Mutational analysis of a minibinder against tryptophan synthase subunit alpha

The target was tryptophan synthase subunit alpha from Morganellaceae, represented by a sequence that may cover a single domain. The site comprised an exposed strand at its N-terminus and a largely hydrophobic surface formed by the neighbouring sheet and helices. All structures and effects reported here came from prediction, and real binding may differ.

Target sequence: MKIVYRSEGDLDVIELTYSIFELDKIKFAMQAVRRVADIKIETYGFIFKRMVITGTPEQIKIAGKALARRYTH

Starting minibinder, 90 residues: NDEKYKNLLPAEIKIIKGGDYYEFKLYYDEKEGKLYPGKVRTSKSKKEARRAKRIFKKAVKAANKVIKKTGNEVLALLFILFILIDALLN

Here is the predicted structure of the unmutated complex.
Amino acid sequence: MKIVYRSEGDLDVIELTYSIFELDKIKFAMQAVRRVADIKIETYGFIFKRMVITGTPEQIKIAGKALARRYTH
Amino acid sequence: NDEKYKNLLPAEIKIIKGGDYYEFKLYYDEKEGKLYPGKVRTSKSKKEARRAKRIFKKAVKAANKVIKKTGNEVLALLFILFILIDALLN
């Protein structure tokens, strides 16, 4: 699995490259993030999948804080 | 170095901002349910690479607790990403 974060002007972009064997784990992780941040999620591919997550730097920061709060402690 | 991880699942986190980058190699042991930190590369100085490696090691340690609680290494990799963004790109 590969994760690429890019800061592109007013938008942050996270690209995940993964296989269909990771699909359920990715869906769970994205449901947790989507509940707390206004982000766009696009999925491409069949066996070798690519997910593109787009949001403002502030929304990406909110997503990270929410994950830390929910899954630490 | 990375030869001890030859039978583990490779993963990678890359962080790109402006003309600079960081690359973080990881290895996942499915039997243990555990991530191991690998090499760190950066376009910045060797001093920055050492600092990034220290932060990365701590982030992997924290992320392994997330795997133990959730069984979800994808969630743990995202957790590492957000720690690194916050610490390195502030």

In the starting model, binder strand 1 paired with target residues M1 to S7. Binder helix 3 lay between the target's sheet and helices, while helix 2 met its C-terminal end. Each variant was made from, and compared with, the best design so far, termed the template. All mutations refer to the binder.

1. V66L+V74F+F79L altered both contacting helices. V66 had touched target Y71, V74 target M1, K25 and I26, and F79 target A68 and T72. Predicted binding was weaker. The old contacts persisted, with F74 also reaching target E22 and L79 target L67, so lost contacts did not explain the decline.

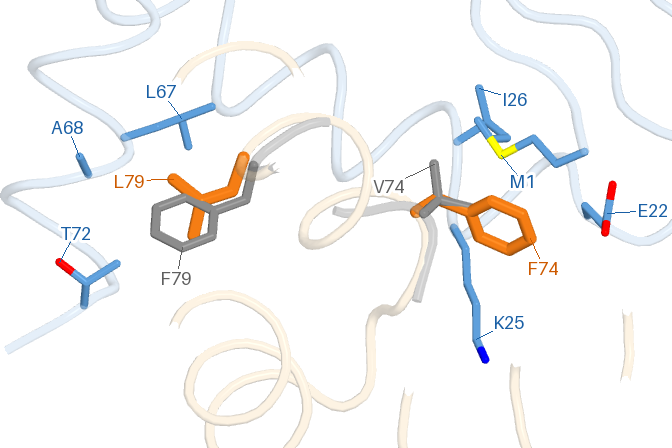
V74F and F79L near target M1, E22, K25, I26, L67, A68 and T72, with old side chains gray, new ones orange and target residues blue. The close-ups each come from a single predicted structure, whose polar contacts are dashed; the text follows the consensus of the predictions, so the two can differ.

2. L78Y+F79L changed adjacent positions in helix 3. L78 had only grazed target I3, L16, A29, M30 and L67, while F79 rested on target A68 and T72. The pair was expected to hurt. Y78 packed against target I3, L16, A29, M51 and I53, and L79 kept its partners, but binder I13 lost target I3. Tyrosine may have crowded this hydrophobic pocket.

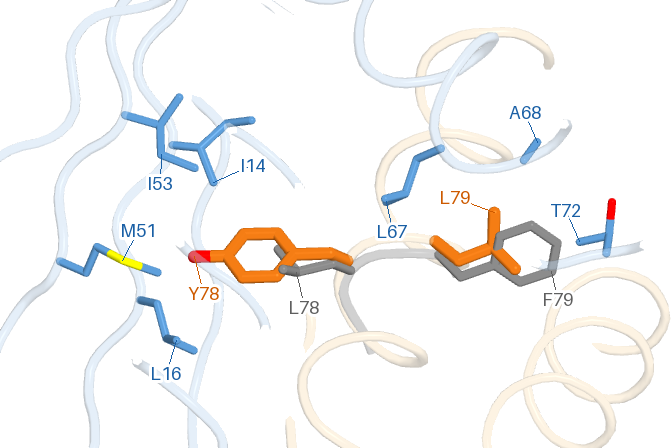
L78Y and F79L with target L16, M51, I53, A68 and T72.

3. In I16V+L77A, I16 had formed backbone hydrogen bonds with target Y5 and S7 and touched target R6, while L77 lay against target M1. Predicted binding was essentially unchanged. V16 preserved the strand contacts and A77 scarcely reached the target, suggesting that neither larger side chain was essential.

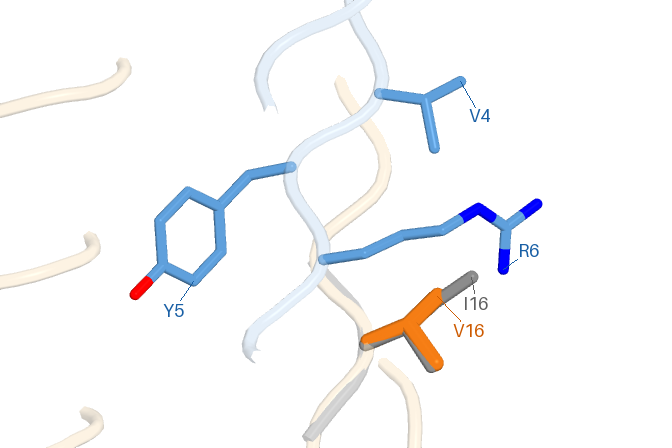
I16V beside target V4, Y5 and R6.

4. I13V+L81K replaced two residues facing the target's sheet: I13 on target I3, and L81 on target Y5 and I14. Predicted binding was much weaker, and the binder could no longer be placed reliably. Burying a lysine charge among hydrophobic residues was a plausible cause, although shortening I13 may have contributed.

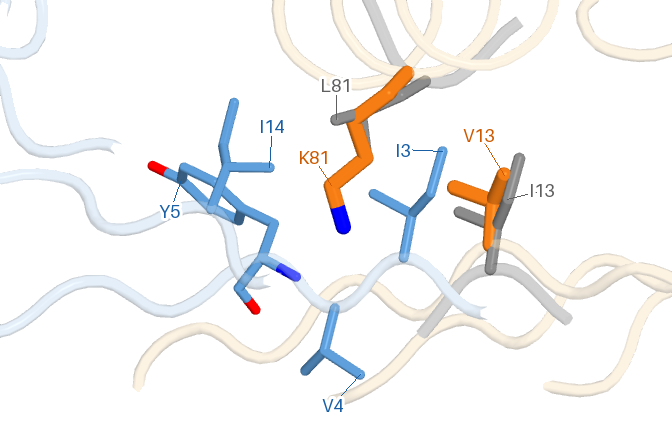
L81K and I13V near target I3, Y5 and I14.

5. I15E+E73K affected I15, which lay against target Y5, and E73, which formed a salt bridge with target K25. This combination was expected to hurt severely. No dependable bound arrangement emerged. Lysine would probably repel target K25, and glutamate would be a poor partner for the Y5 ring.

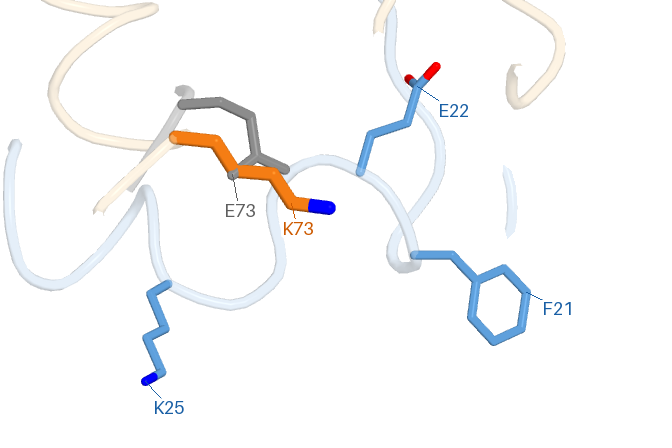
E73K near target F21, E22 and K25.

6. L78F+I85Y introduced aromatic rings at the loosely fitting L78 and at I85, which touched target Y5. Modelled binding weakened. F78 met target L16, A29, M30 and I53, and Y85 stayed on target Y5, but binder L89 lost that residue. Either ring might have displaced helix 3.

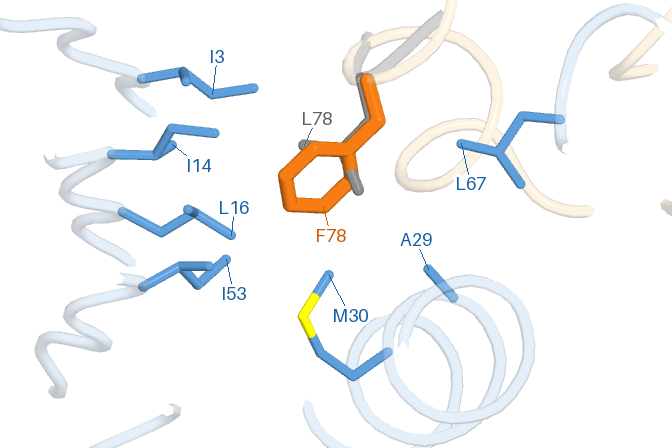
L78F among target L16, A29, M30 and I53.

7. K14I+A62E combined a strand and a helix 2 mutation. K14 had paired through its backbone with target I3 and Y5 and touched target V4; A62 had no stable contact. The prediction showed little difference. I14 retained the same partners and E62 made no lasting contact, although binder E12 lost its packing against target K2. The lysine charge appeared dispensable.

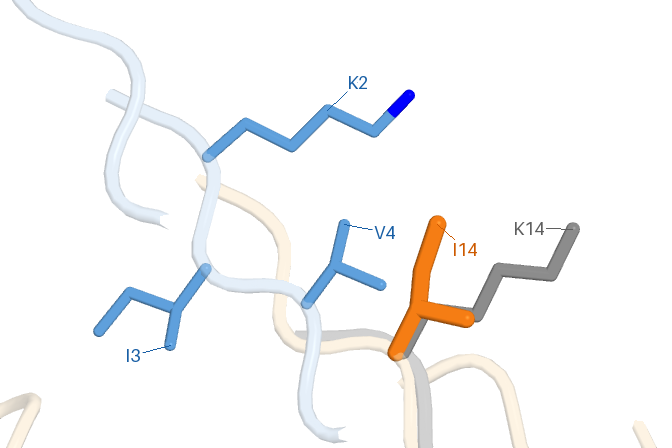
K14I alongside target K2, I3 and V4.

8. I13F+V74K enlarged I13, on target I3, and put a charge at V74, beside target M1, K25 and I26. The variant was predicted to bind more weakly. F13 stayed on target I3, and K74 added a salt bridge to target E22. That gain was possibly outweighed by placing a charge near hydrophobic residues and target K25, or by the bulk of F13.

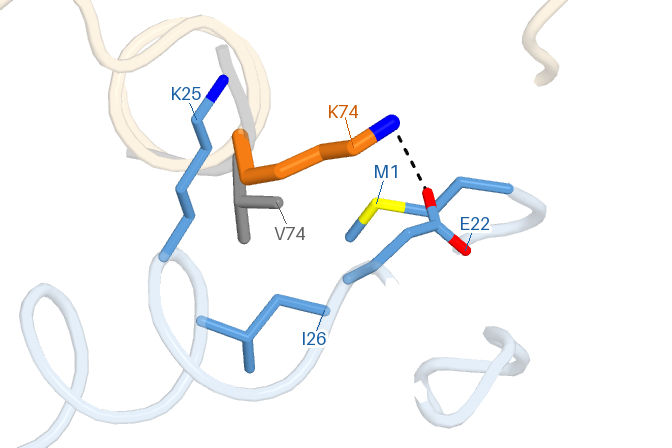
V74K with target M1, E22, K25 and I26.

9. K14Y+I16W placed large aromatics at strand positions that had touched target V4 and R6, respectively. No appreciable change in binding was predicted. Both kept their contacts, including the backbone hydrogen bonds, and Y14 also reached target K2. This face of the strand seemed to accommodate varied side chains, probably because pairing relied on the backbone.

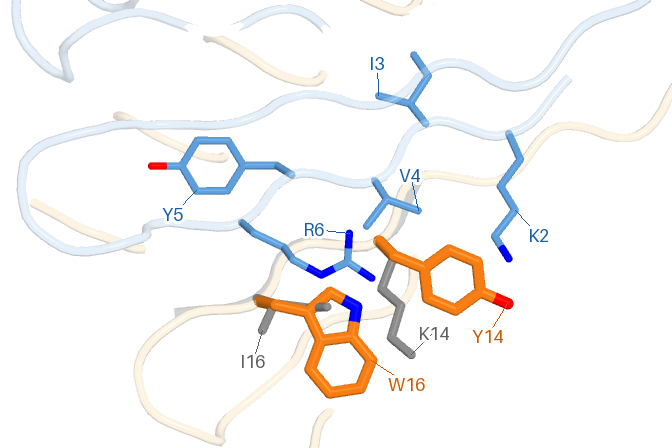
K14Y and I16W along target K2 to R6.

10. E73D+F79M+I85Y modified three helix 3 contacts: E73 with target K25, F79 with target A68 and T72, and I85 with target Y5. Together they were expected to hurt. D73 kept the salt bridge but not the packing, M79 exchanged target T72 for L67, and Y85 added target I60 and a hydrogen bond to target D12. Meanwhile the binder strand lost contacts with target V4, R6 and S7, suggesting that changes in the helix had disturbed the pairing.

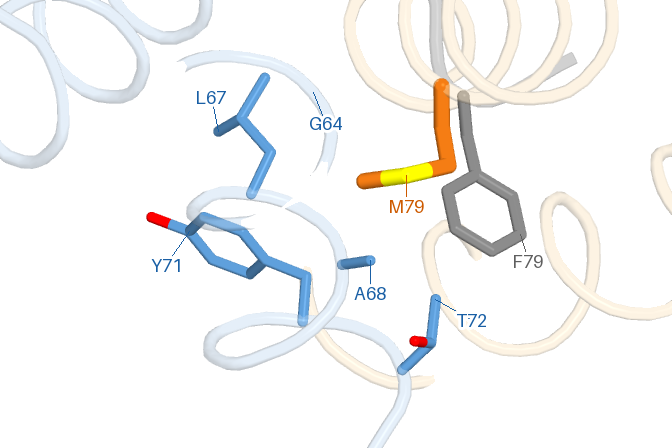
F79M near target L67, A68 and T72.

11. V66M+L78Y lengthened V66, which touched target Y71, and enlarged L78 in its loose pocket. Predicted binding fell sharply. M66 extended to target T72 and Y78 met target L16, A29, M30 and I53, while binder I13 again lost target I3. Crowding at position 78 remained plausible, but the contacts did not explain the size of the drop.

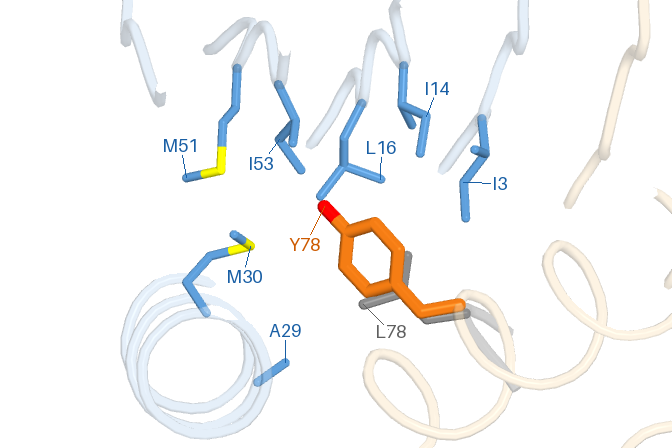
L78Y among target L16, A29, M30 and I53.

12. K14I+K69R replaced K14, next to target V4, and K69, which hydrogen-bonded to the backbone of target H73. Predicted binding was stronger, and this variant became the template. I14 kept its strand contacts, while R69 traded the hydrogen bond for packing on target Y71. Binder L78 engaged target L16, and F82 gained target A63 while losing target I14. Since K14I had been neutral alongside A62E, R69 may have mattered, though it was not tested alone.

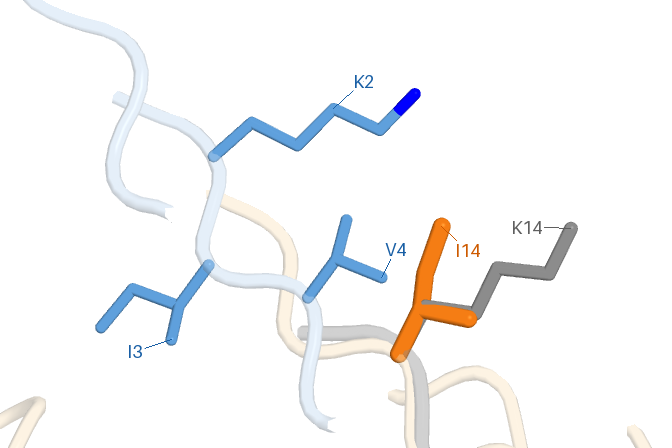
K14I next to target K2, I3 and V4.

13. E12I+I14R+A62V changed E12, backbone-paired with target M1 and I3; I14, on target V4; and A62, which grazed target T72. The set was expected to hurt. Pairing survived, but R14 lay near the like-charged target K2, and binder V66, L78 and L81 lost packing contacts. Repulsion may have contributed, particularly with the nearby acidic E12 removed.

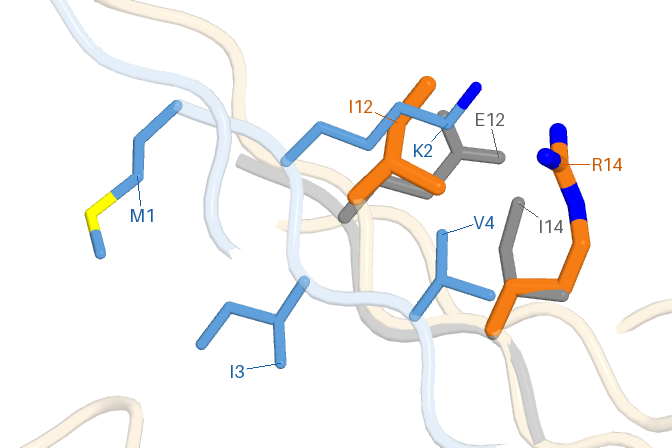
I14R and E12I opposite target M1, K2, I3 and V4.

14. R69Y+F82L substituted R69, on target Y71, and F82, which spanned target I60, A63, G64 and L67. Weaker binding was predicted. Y69 remained on target Y71, but L82 touched only target G64. Leucine was probably too small to fill the space beside this glycine.

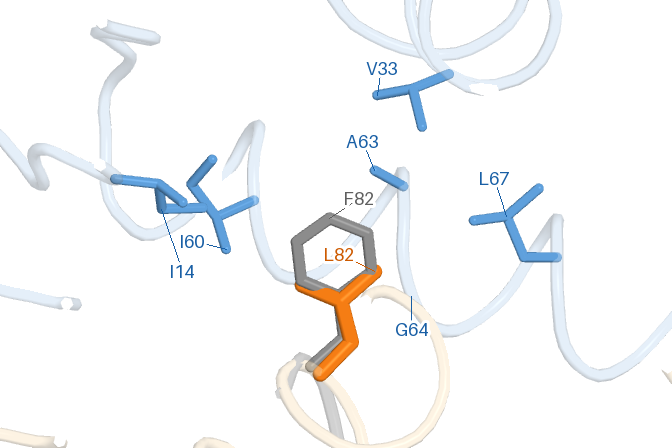
F82L facing target I60, A63, G64 and L67.

15. I15Q+L77F involved I15, on target Y5, and L77, now only lightly touching target M1 and I3. Predicted binding declined. Q15 still met target Y5 and F77 packed on target M1, but binder I16 and K17 lost their packing against target R6 and S7. A polar residue at position 15 may have loosened the strand's end, consistent with the I15E variant.

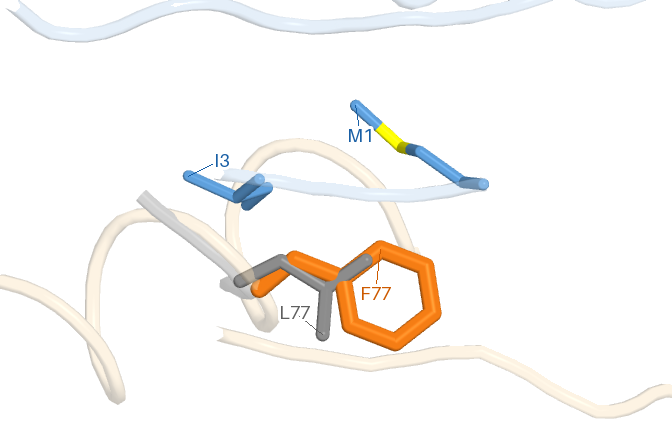
L77F beside target M1 and I3.

16. F82I+I85Y revisited F82, against target I60, A63, G64 and L67, and I85, against target Y5. These mutations were expected to hurt. Like leucine, I82 reached only target G64, again suggesting an underfilled space. Y85 stayed on target Y5, but the binder strand lost its I15 contact with that residue and its hold on target S7.

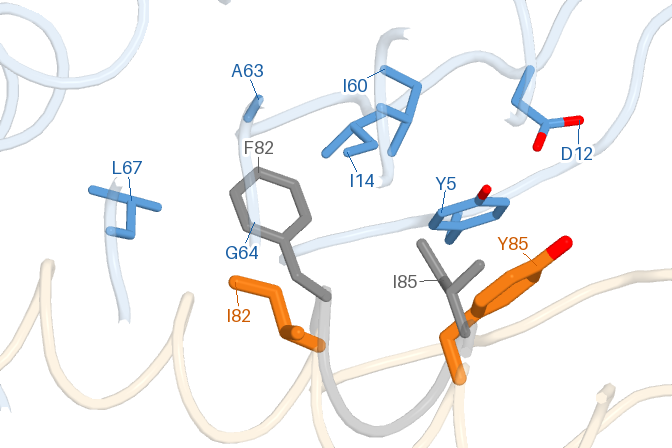
F82I and I85Y with target Y5, I60, A63, G64 and L67.

17. P10F+A11S+V74I changed two strand residues that had barely reached target M1, together with V74, then touching target M1, K25, I26 and A29. The combination was expected to help and became the template. F10 formed a backbone hydrogen bond with target M1, S11 packed against it, and I74 exchanged target A29 for E22. Removing proline, which lacks a backbone NH, may have extended the pairing at this end, although the bond from binder I16 to target S7 was lost. Individual contributions were unresolved.

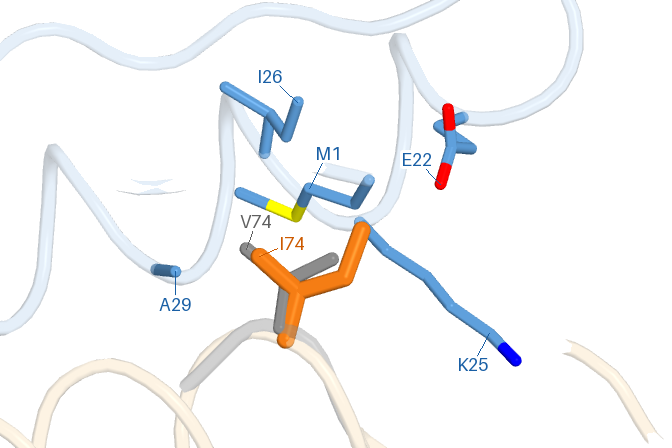
V74I among target M1, E22, K25, I26 and A29.

18. E12D+E73Y altered two glutamates: E12, paired with target M1 and I3, and E73, salt-bridged to target K25. Modelled binding was weaker. D12 maintained the pairing, whereas Y73 packed on target K25 and hydrogen-bonded to target E22. The new bond probably did not compensate for the missing salt bridge.

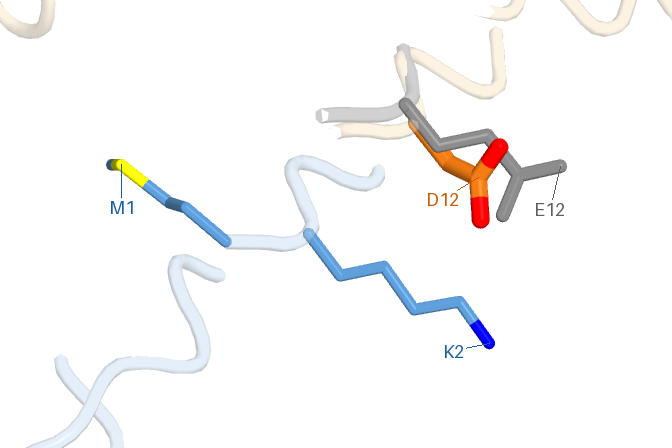
E12D near target M1 and K2.

19. I14L+I67V made conservative changes at I14, on target V4, and I67, a helix 2 residue without stable target contact. Predicted binding strengthened, and both mutations were retained. L14 kept the same partners, V67 made no steady contact, and binder N72 gained target F28. These small differences did not clearly explain the improvement.

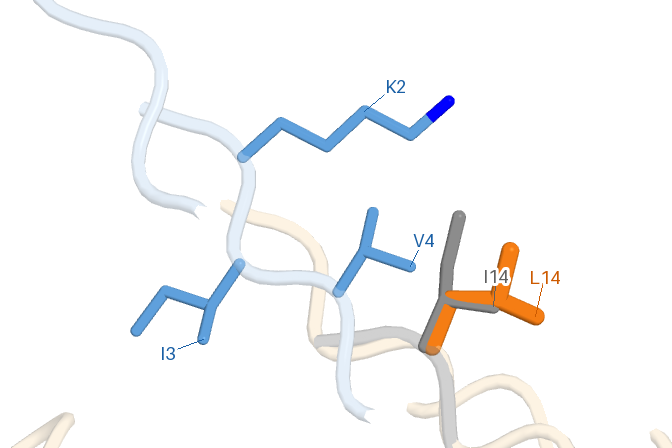
I14L against target K2, I3 and V4.

The best design was variant 19, carrying P10F+A11S+K14L+I67V+K69R+V74I relative to the start. Its predicted binding was much stronger than that of the starting design, and its interface was modelled with confidence.

Final sequence: NDEKYKNLLFSEILIIKGGDYYEFKLYYDEKEGKLYPGKVRTSKSKKEARRAKRIFKKAVKAANKVVKRTGNEILALLFILFILIDALLN

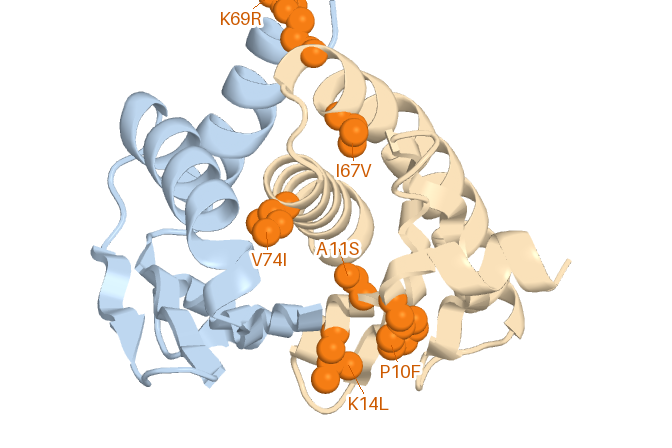
The final complex, with the target pale blue, the binder pale orange and side chains differing from the start as orange spheres.

Overall, the predictions favored a binder strand paired with target M1, I3 and Y5 through positions 10, 12, 14 and 16, without proline at its start. Isoleucines at binder positions 13 and 15 covered target I3 and Y5. Positions 14 and 16 tolerated varied hydrophobic side chains, with leucine at 14 in the best design. In helix 2, binder V66 and T70 rested on target Y71; R69 accompanied an improvement but made no steady contact in the final model.

In helix 3, the predictions favored glutamate at binder position 73 opposite target K25, medium aliphatic residues at 74, 75, 78, 81 and 85, and phenylalanines at 79 and 82 against the target helix bearing G64, L67 and A68. Because mutations were tested in combination, these preferences remained inferences. The changes to avoid appeared to be aromatics at 78 or 85, smaller residues at 82, polar or charged residues at 15, 74 or 81, and loss of the negative charge at 73.